# A helical minibinder against a halobacterial PLD domain protein

A tyrosine projected from one of the target's helices, with other aromatic rings beside it and charged side chains nearby. Its broad ring and polar hydroxyl offered a partner both a surface to rest against and a hydrogen bond. The target was a PLD phosphodiesterase domain-containing protein from Halobacteria, and the binder was an 86-residue minibinder.

Target sequence: MKCSTENSHQVVRRMGRAFSLTSESLGYFLGYTLVHADKVAFVSPWVSDVSLRLPVTDSVENRHPSLVEAVTQLDTVVTFVIQTGQEHNASVCEQLPDTVTVLEVDDLHAKVVVCDEFAYVGSANITHGGLSLNRELCNVVENEYRDVDTYLETELDITLDST

Starting binder sequence: MVTIKELKERIIDVIEDVGERWVRKGKVNNAESLAKALNAQAEKERRYFERFEGYSDDEEVSEEEAEEVLEELEEALDERLEELLQ

A model of the two together, with the target as the first chain:
């Protein structure tokens, strides 16, 4: 269904079917994408160094890494898109390795975790409260663009290759 | 002997080991299957912890009893996840 004006803003008129995650399952989704995806963007106004449930092998040393530990250990290309000027975010950003891209944007309200195949779209920030304490809506959709950067630009008006 | 506290820690380990095997072996191809698999994993974890809510963390079971519980759990998780990922 299309908006009747169809004007300049990136308003999604019709999305692929969404499937609910329980709040407990969002942590598993984060772990799944970090392990299986080549590239992941975490879009959240606020981010904490939360504990994850990462799939592990017999050779892996830590079954419950923090977010910072996970992005440091894995080969996955990771981008964080966070709200500019939030002191809450400084702790995580200071700990991230140089291989992780951090983009700060103004007026960020979206809560998205996207890889080439899937996107989480919901109400939970990537924080302790968002993953385990708050009542949150958590949905998974297919990424119809099959590309992280295209999703970010088209759905959220976020461009990673800024000048 | 194994305390209930230790058994709960091992239960978490089994749940995560099974989940990792299925995630790595049977990469999920669509959002519906992914959501179902992740929700099933989380629900199994909760149900197994609820099973021990009436126990003191200091109570003990034999190592043999603990291993039987863990094997039963692993088999139940494998069967459920196989159903969801086909």
């Amino acid at each position: 269904m299309k908006c009747s004006t169809e004007n300049s803003h990136q308003v999604v008129r019709r999305m692929g079917r969404a499937f609910s995650l329980t709040s407990e399952s969002l942590g598993y989704f984060l772990g799944y994408t970090l392990v299986h995806a080549d590239k992941v963007a975490f879009v959240s106004p606020w981010v904490s160094d939360v504990s994850l449930r990462l799939p592990v092998t017999d050779s892996v040393e830590n079954r419950h890494p923090s977010l910072v530990e996970a992005v440091t250990q894995l080969d996955t290309v990771v981008t964080f898109v966070i709200q500019t000027g939030q002191e809450h975010n400084a702790s995580v950003c200071e700990q991230l390795p140089d291989t992780v891209t951090v983009l700060e944007v103004d007026d960020l309200h979206a809560k998205v975790v996207v890889c080439d195949e899937f996107a989480y779209v919901g109400s939970a920030n990537i924080t302790h409260g968002g993953l385990s304490l708050n009542r949150e809506l958590c949905n998974v959709v297919e990424n119809e663009y099959r590309d992280v950067d295209t999703y970010l630009e088209t759905e959220l008006d976020i461009t990673l290759d800024s000048t | 002997m194994v305390t209930i506290k230790e058994l709960k820690e091992r239960i978490i380990d089994v749940i995560e080991d099974v989940g990792e095997r299925w995630v790595r072996k049977g990469k999920v191809n669509n959002a519906e299957s992914l959501a179902k698999a992740l929700n099933a994993q989380a629900e199994k974890e909760r149900r197994y912890f609820e099973r021990f809510e009436g126990y003191s963390d200091d109570e003990e079971v034999s190592e043999e009893e603990a291993e039987e519980v863990l094997e039963e759990l692993e088999e139940a998780l494998d069967e459920r996840l196989e159903e969801l990922l086909q």

All structures and outcomes here were computed rather than measured, with each edit's effect inferred from how a model judged the predicted interface. A script made each candidate by editing the best design so far, called the parent.

## Along the binder's first and second helices

The first candidate put aspartate in place of Leu34, in the binder's second helix, and predicted affinity was lower. Neither it nor the starting design could be placed reliably on the target, so contacts could not explain the result. In general, aspartate supports a helix less well than leucine and is costly to bury.

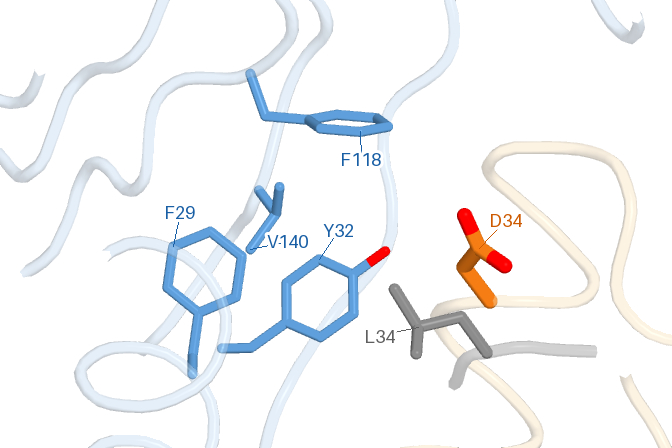
Aspartate in place of Leu34, with the old side chain in gray, the new one in orange, and target residues Phe29, Tyr32, Phe118 and Val140 in blue. These views use one predicted model apiece and draw its polar contacts as dashes; the discussion ignores those that don't recur across predictions.

Tryptophan in place of Glu45, farther along the same helix, weakened the modelled interaction. The edit exchanged a flexible acid for a bulky aromatic ring. The binder's position remained uncertain, leaving open whether the lost charge or the added bulk mattered.

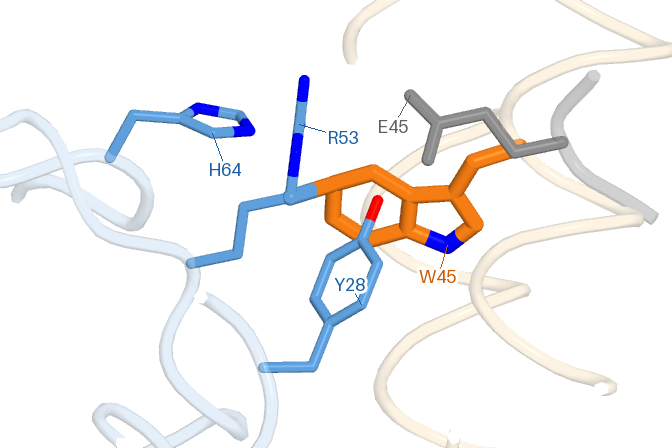
Tryptophan in place of Glu45, shown with target residues Tyr28, Arg53 and His64.

With leucine in place of Ala31, at the beginning of the second helix, predicted affinity fell below the parent's. A larger hydrophobic side chain can help where there is space to fill, but the model offered no dependable arrangement in which to check the fit.

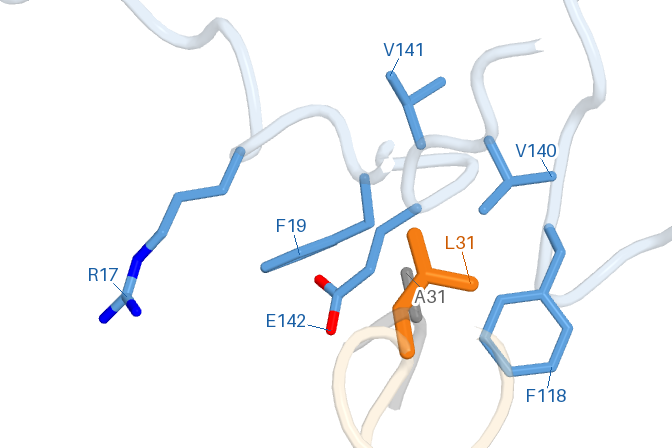
Leucine in place of Ala31, shown with target residues Arg17, Phe19, Phe118, Val140, Val141 and Glu142.

Glutamine in place of Glu16, in the first helix, gave a weaker modelled interaction. This edit removed a negative charge while preserving the side chain's length and much of its polarity. The docking stayed unresolved and supplied no explanation.

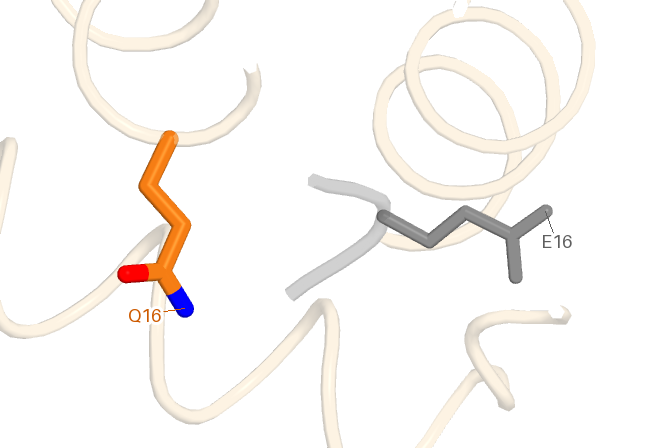
Glutamine in place of Glu16, with the old binder laid onto the new pose and no target residue near enough to draw.

Next came leucine in place of Ala42, in the second helix, for which predicted affinity was lower. Both residues generally suit helices, so size was the main difference, although the complex was too uncertain to establish any crowding.

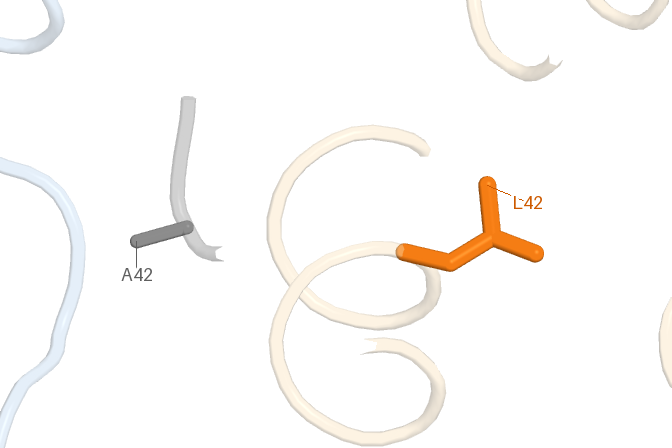
Leucine in place of Ala42, with the old binder superimposed on the new pose and no target residue within drawing range.

The modelled interaction also weakened with alanine in place of Glu32. This trimmed an acidic side chain early in the second helix to a methyl group. With no trustworthy placement before or after, the loss could not be traced to a target partner.

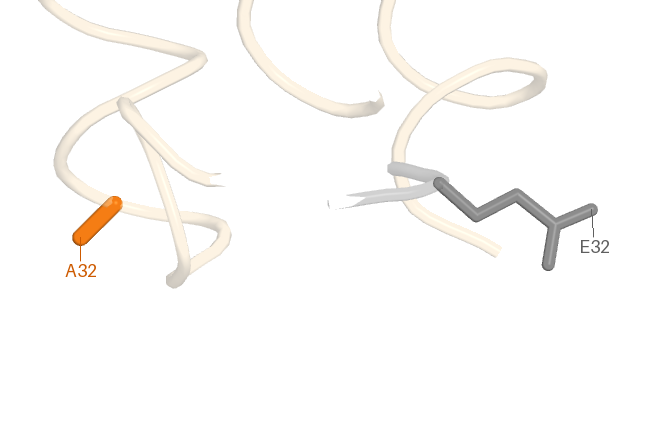
Alanine in place of Glu32, with the old binder overlaid on the new pose and no target residue close enough to show.

Alanine in place of Leu38 lowered predicted affinity. The edit removed hydrophobic surface from the second helix, but again there were no reliable contacts to compare. The starting design remained the parent.

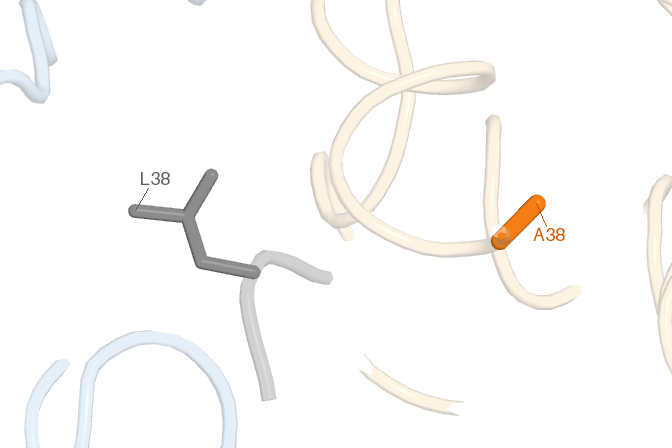
Alanine in place of Leu38, with the old binder aligned to the new pose and no target residue near enough to appear.

## The target helix around Tyr28

One candidate combined isoleucine in place of Glu20, in the first helix, with histidine in place of Ala42, in the second. The modelled interaction became much stronger, and the binder now took up a well-defined position. Its Ile20 rested against target His36, while its His42 lay against target Glu24, Ser25 and Tyr28 and formed a hydrogen bond with that glutamate.

Either edit had a plausible benefit: isoleucine replaced a charge with a surface that was easier to bury, and histidine supplied a polar partner. This comparison alone could not divide the credit. Both edits were carried forward in the new parent.

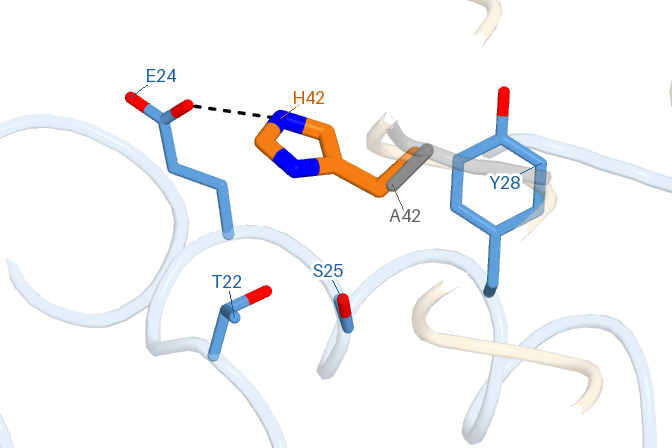
Histidine in place of Ala42, shown with target residues Thr22, Glu24, Ser25 and Tyr28.

Methionine in place of Leu38, together with arginine in place of Glu45, made predicted affinity far lower. In the parent, binder Leu38 nestled among target Leu21, Tyr28 and Phe29. Binder Glu45 touched target Tyr28, hydrogen-bonded to it, and formed a salt bridge with target Arg53.

After these second-helix edits, the model could no longer settle the binder on the target. Arginine may have been repelled by the target's Arg53, and flexible methionine may have fitted the hydrophobic patch less snugly. Neither effect was isolated.

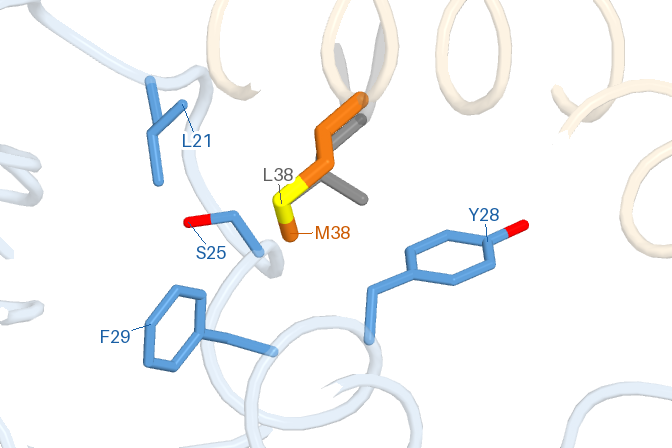
Methionine in place of Leu38, shown with target residues Leu21, Ser25, Tyr28 and Phe29.

Glutamine in place of Glu45, as a single edit, greatly weakened the modelled interaction. The binder's placement again became unreliable. Glutamine could in principle still hydrogen-bond to target Tyr28, but it could not form a salt bridge with target Arg53. Because the shape had hardly changed, the negative charge seemed important, a reading consistent with the tryptophan and arginine candidates at this position.

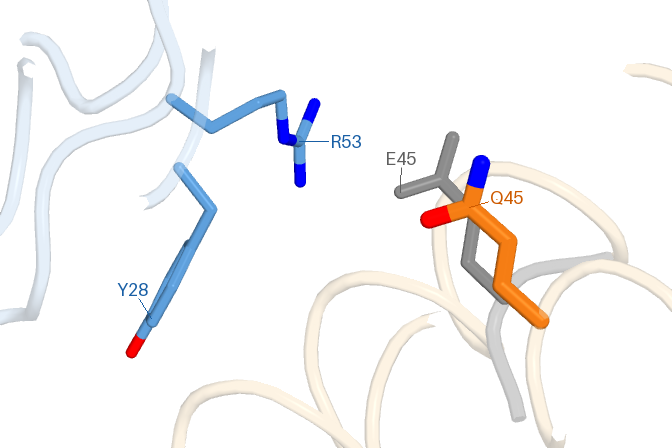
Glutamine in place of Glu45, shown with target residues Tyr28 and Arg53.

The next candidate carried serine in place of Glu9 and phenylalanine in place of His42, and its predicted affinity was much lower. The parent's Glu9, in the first helix, had leaned on target His64, and its His42 had hydrogen-bonded to target Glu24. No dependable docking survived the edits. Serine may have been too short to reach its neighbor, or phenylalanine too bulky and nonpolar for its surroundings, but the pair could not be separated.

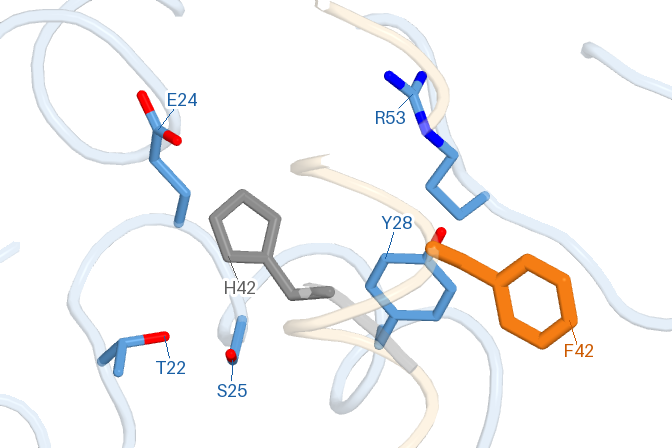
Phenylalanine in place of His42, with the candidate laid onto the parent's pose beside target residues Thr22, Glu24, Ser25, Tyr28 and Arg53.

Alanine in place of His42 restored the starting residue and made the modelled interaction far stronger. Alanine still touched target Glu24, Ser25 and Tyr28, although the hydrogen bond to Glu24 disappeared, as did a salt bridge from binder Arg46 to the same residue. A small side chain probably let the helices fit together more comfortably, outweighing those polar contacts. That reading also fitted the leucine and phenylalanine candidates.

This candidate became the parent. It differed from the start only by isoleucine in place of Glu20, so that edit alone was enough for a large predicted gain, and the accompanying histidine had been holding it back.

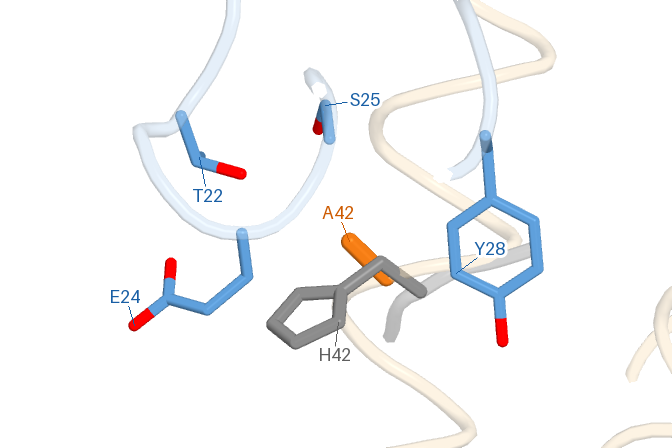
Alanine in place of His42, shown with target residues Thr22, Glu24, Ser25 and Tyr28.

## The target's flanking loops and strands

With aspartate in place of Ile12, in the first helix, predicted affinity dropped sharply. Isoleucine had lain against target Arg53 and His64, whereas aspartate made a salt bridge with Arg53 and lost that packing. Elsewhere, binder Asp13 lost its hydrogen bond to target His64, binder Glu16 parted from target Tyr28, and binder Val23 parted from target Tyr32.

The new charge pair apparently could not compensate for a poorer fit along the helix. An arginine has a hydrocarbon stem as well as a charged tip, so a hydrophobic neighbor can suit it well. The parent kept Ile12.

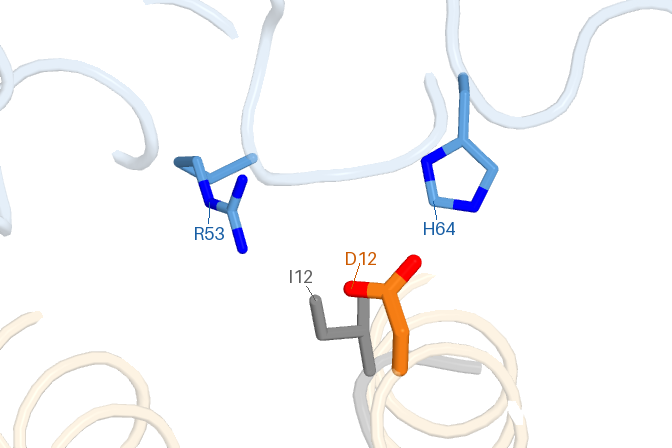
Aspartate in place of Ile12, with the old binder laid onto the new pose beside target residues Arg53 and His64.

Methionine in place of Ala31 left the modelled interaction much weaker. The parent's alanine was tucked among target Phe19, Phe118, Val141 and Glu142, with a backbone hydrogen bond to that glutamate. With methionine, the binder had no well-defined position. The likely reason was lack of room at the beginning of the second helix, which would also account for the earlier result with leucine.

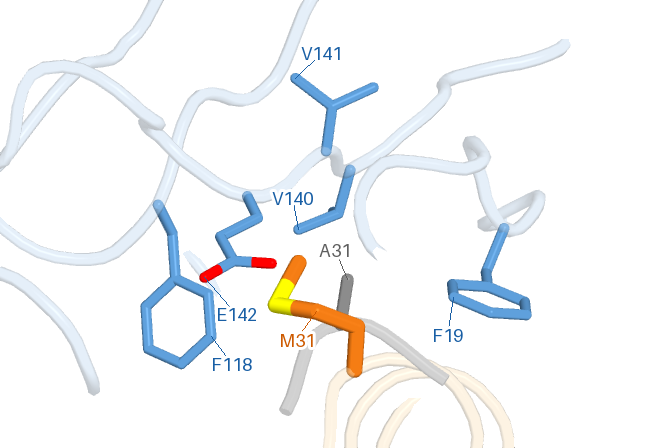
Methionine in place of Ala31, shown with target residues Phe19, Phe118, Val140, Val141 and Glu142.

Leucine in place of Glu16 raised predicted affinity. From the first helix, leucine met the same target residues as glutamate had: Tyr28, Arg53, Leu54 and Pro55. A turn away, binder Ile20 left target His36 and gained contact with target Val56.

Much of this patch was nonpolar, so leucine probably covered it without the cost of stripping water from a polar group. Glutamine, tried here in the starting design, would still have paid much of that cost. Leu16 was carried forward in the new parent.

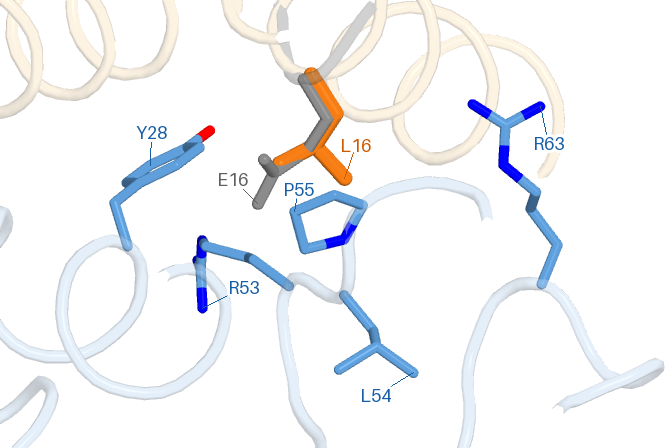
Leucine in place of Glu16, shown with target residues Tyr28, Arg53, Leu54, Pro55 and Arg63.

Serine in place of Asn30, in the loop before the second helix, produced a weaker modelled interaction. Both residues only grazed target Phe118 and Glu142, so their own contacts did not explain the difference. Binder Leu38 gained a backbone hydrogen bond to target Ser25, while binder Ile20 lost touch with target Val56. The loop may have influenced how the helices sat, and the edit was not kept.

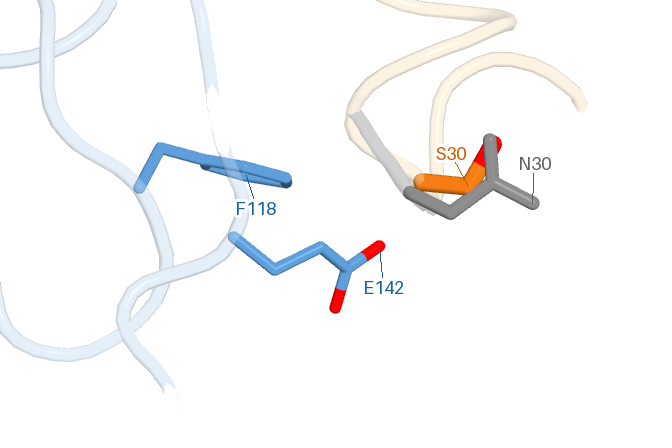
Serine in place of Asn30, shown with target residues Phe118 and Glu142.

## The interface as a whole

The best design carried leucine in place of Glu16 and isoleucine in place of Glu20. Its predicted affinity was far higher than that of the start, and its interface was modelled with confidence.

Final binder sequence: MVTIKELKERIIDVILDVGIRWVRKGKVNNAESLAKALNAQAEKERRYFERFEGYSDDEEVSEEEAEEVLEELEEALDERLEELLQ

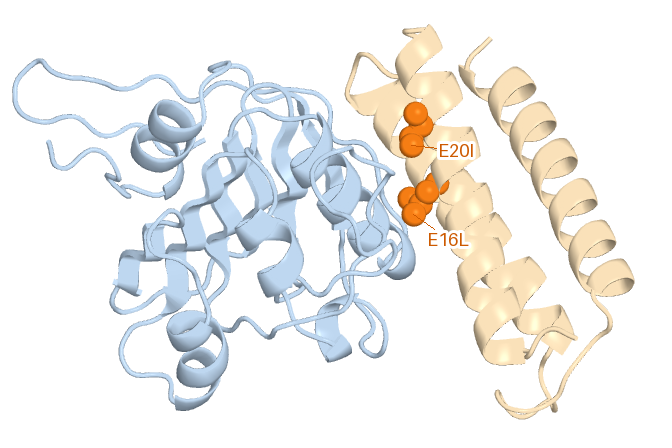
The whole final complex, with the target in pale blue, the binder in pale orange, and the changed side chains, Leu16 and Ile20, as orange spheres.

The predictions favored a binder that surrounded target Tyr28, here using Ile15, Leu16, Leu38, Gln41, Ala42 and Glu45. On the binder's first helix, they preferred hydrophobic side chains to acids at positions 12, 16 and 20, along the target loop from Arg53 to Val56. Binder Asp13 and Asp17 paired with target Arg63, although neither was tested by an edit.

On the second helix, binder Leu34 covered target Phe29, Tyr32 and Phe118, and binder Leu38 filled the neighboring hydrophobic patch. Binder Asn39, also untested, hydrogen-bonded to target Ser25 and the backbone of target Ser20 and Thr22. Along this helix the predictions favored leucine at 34 and 38, small alanines at 31 and 42, and a negative charge at 45, facing target Arg53. They argued against enlarging either alanine, neutralizing that glutamate, or giving up a close fit for the sake of a new hydrogen bond or salt bridge.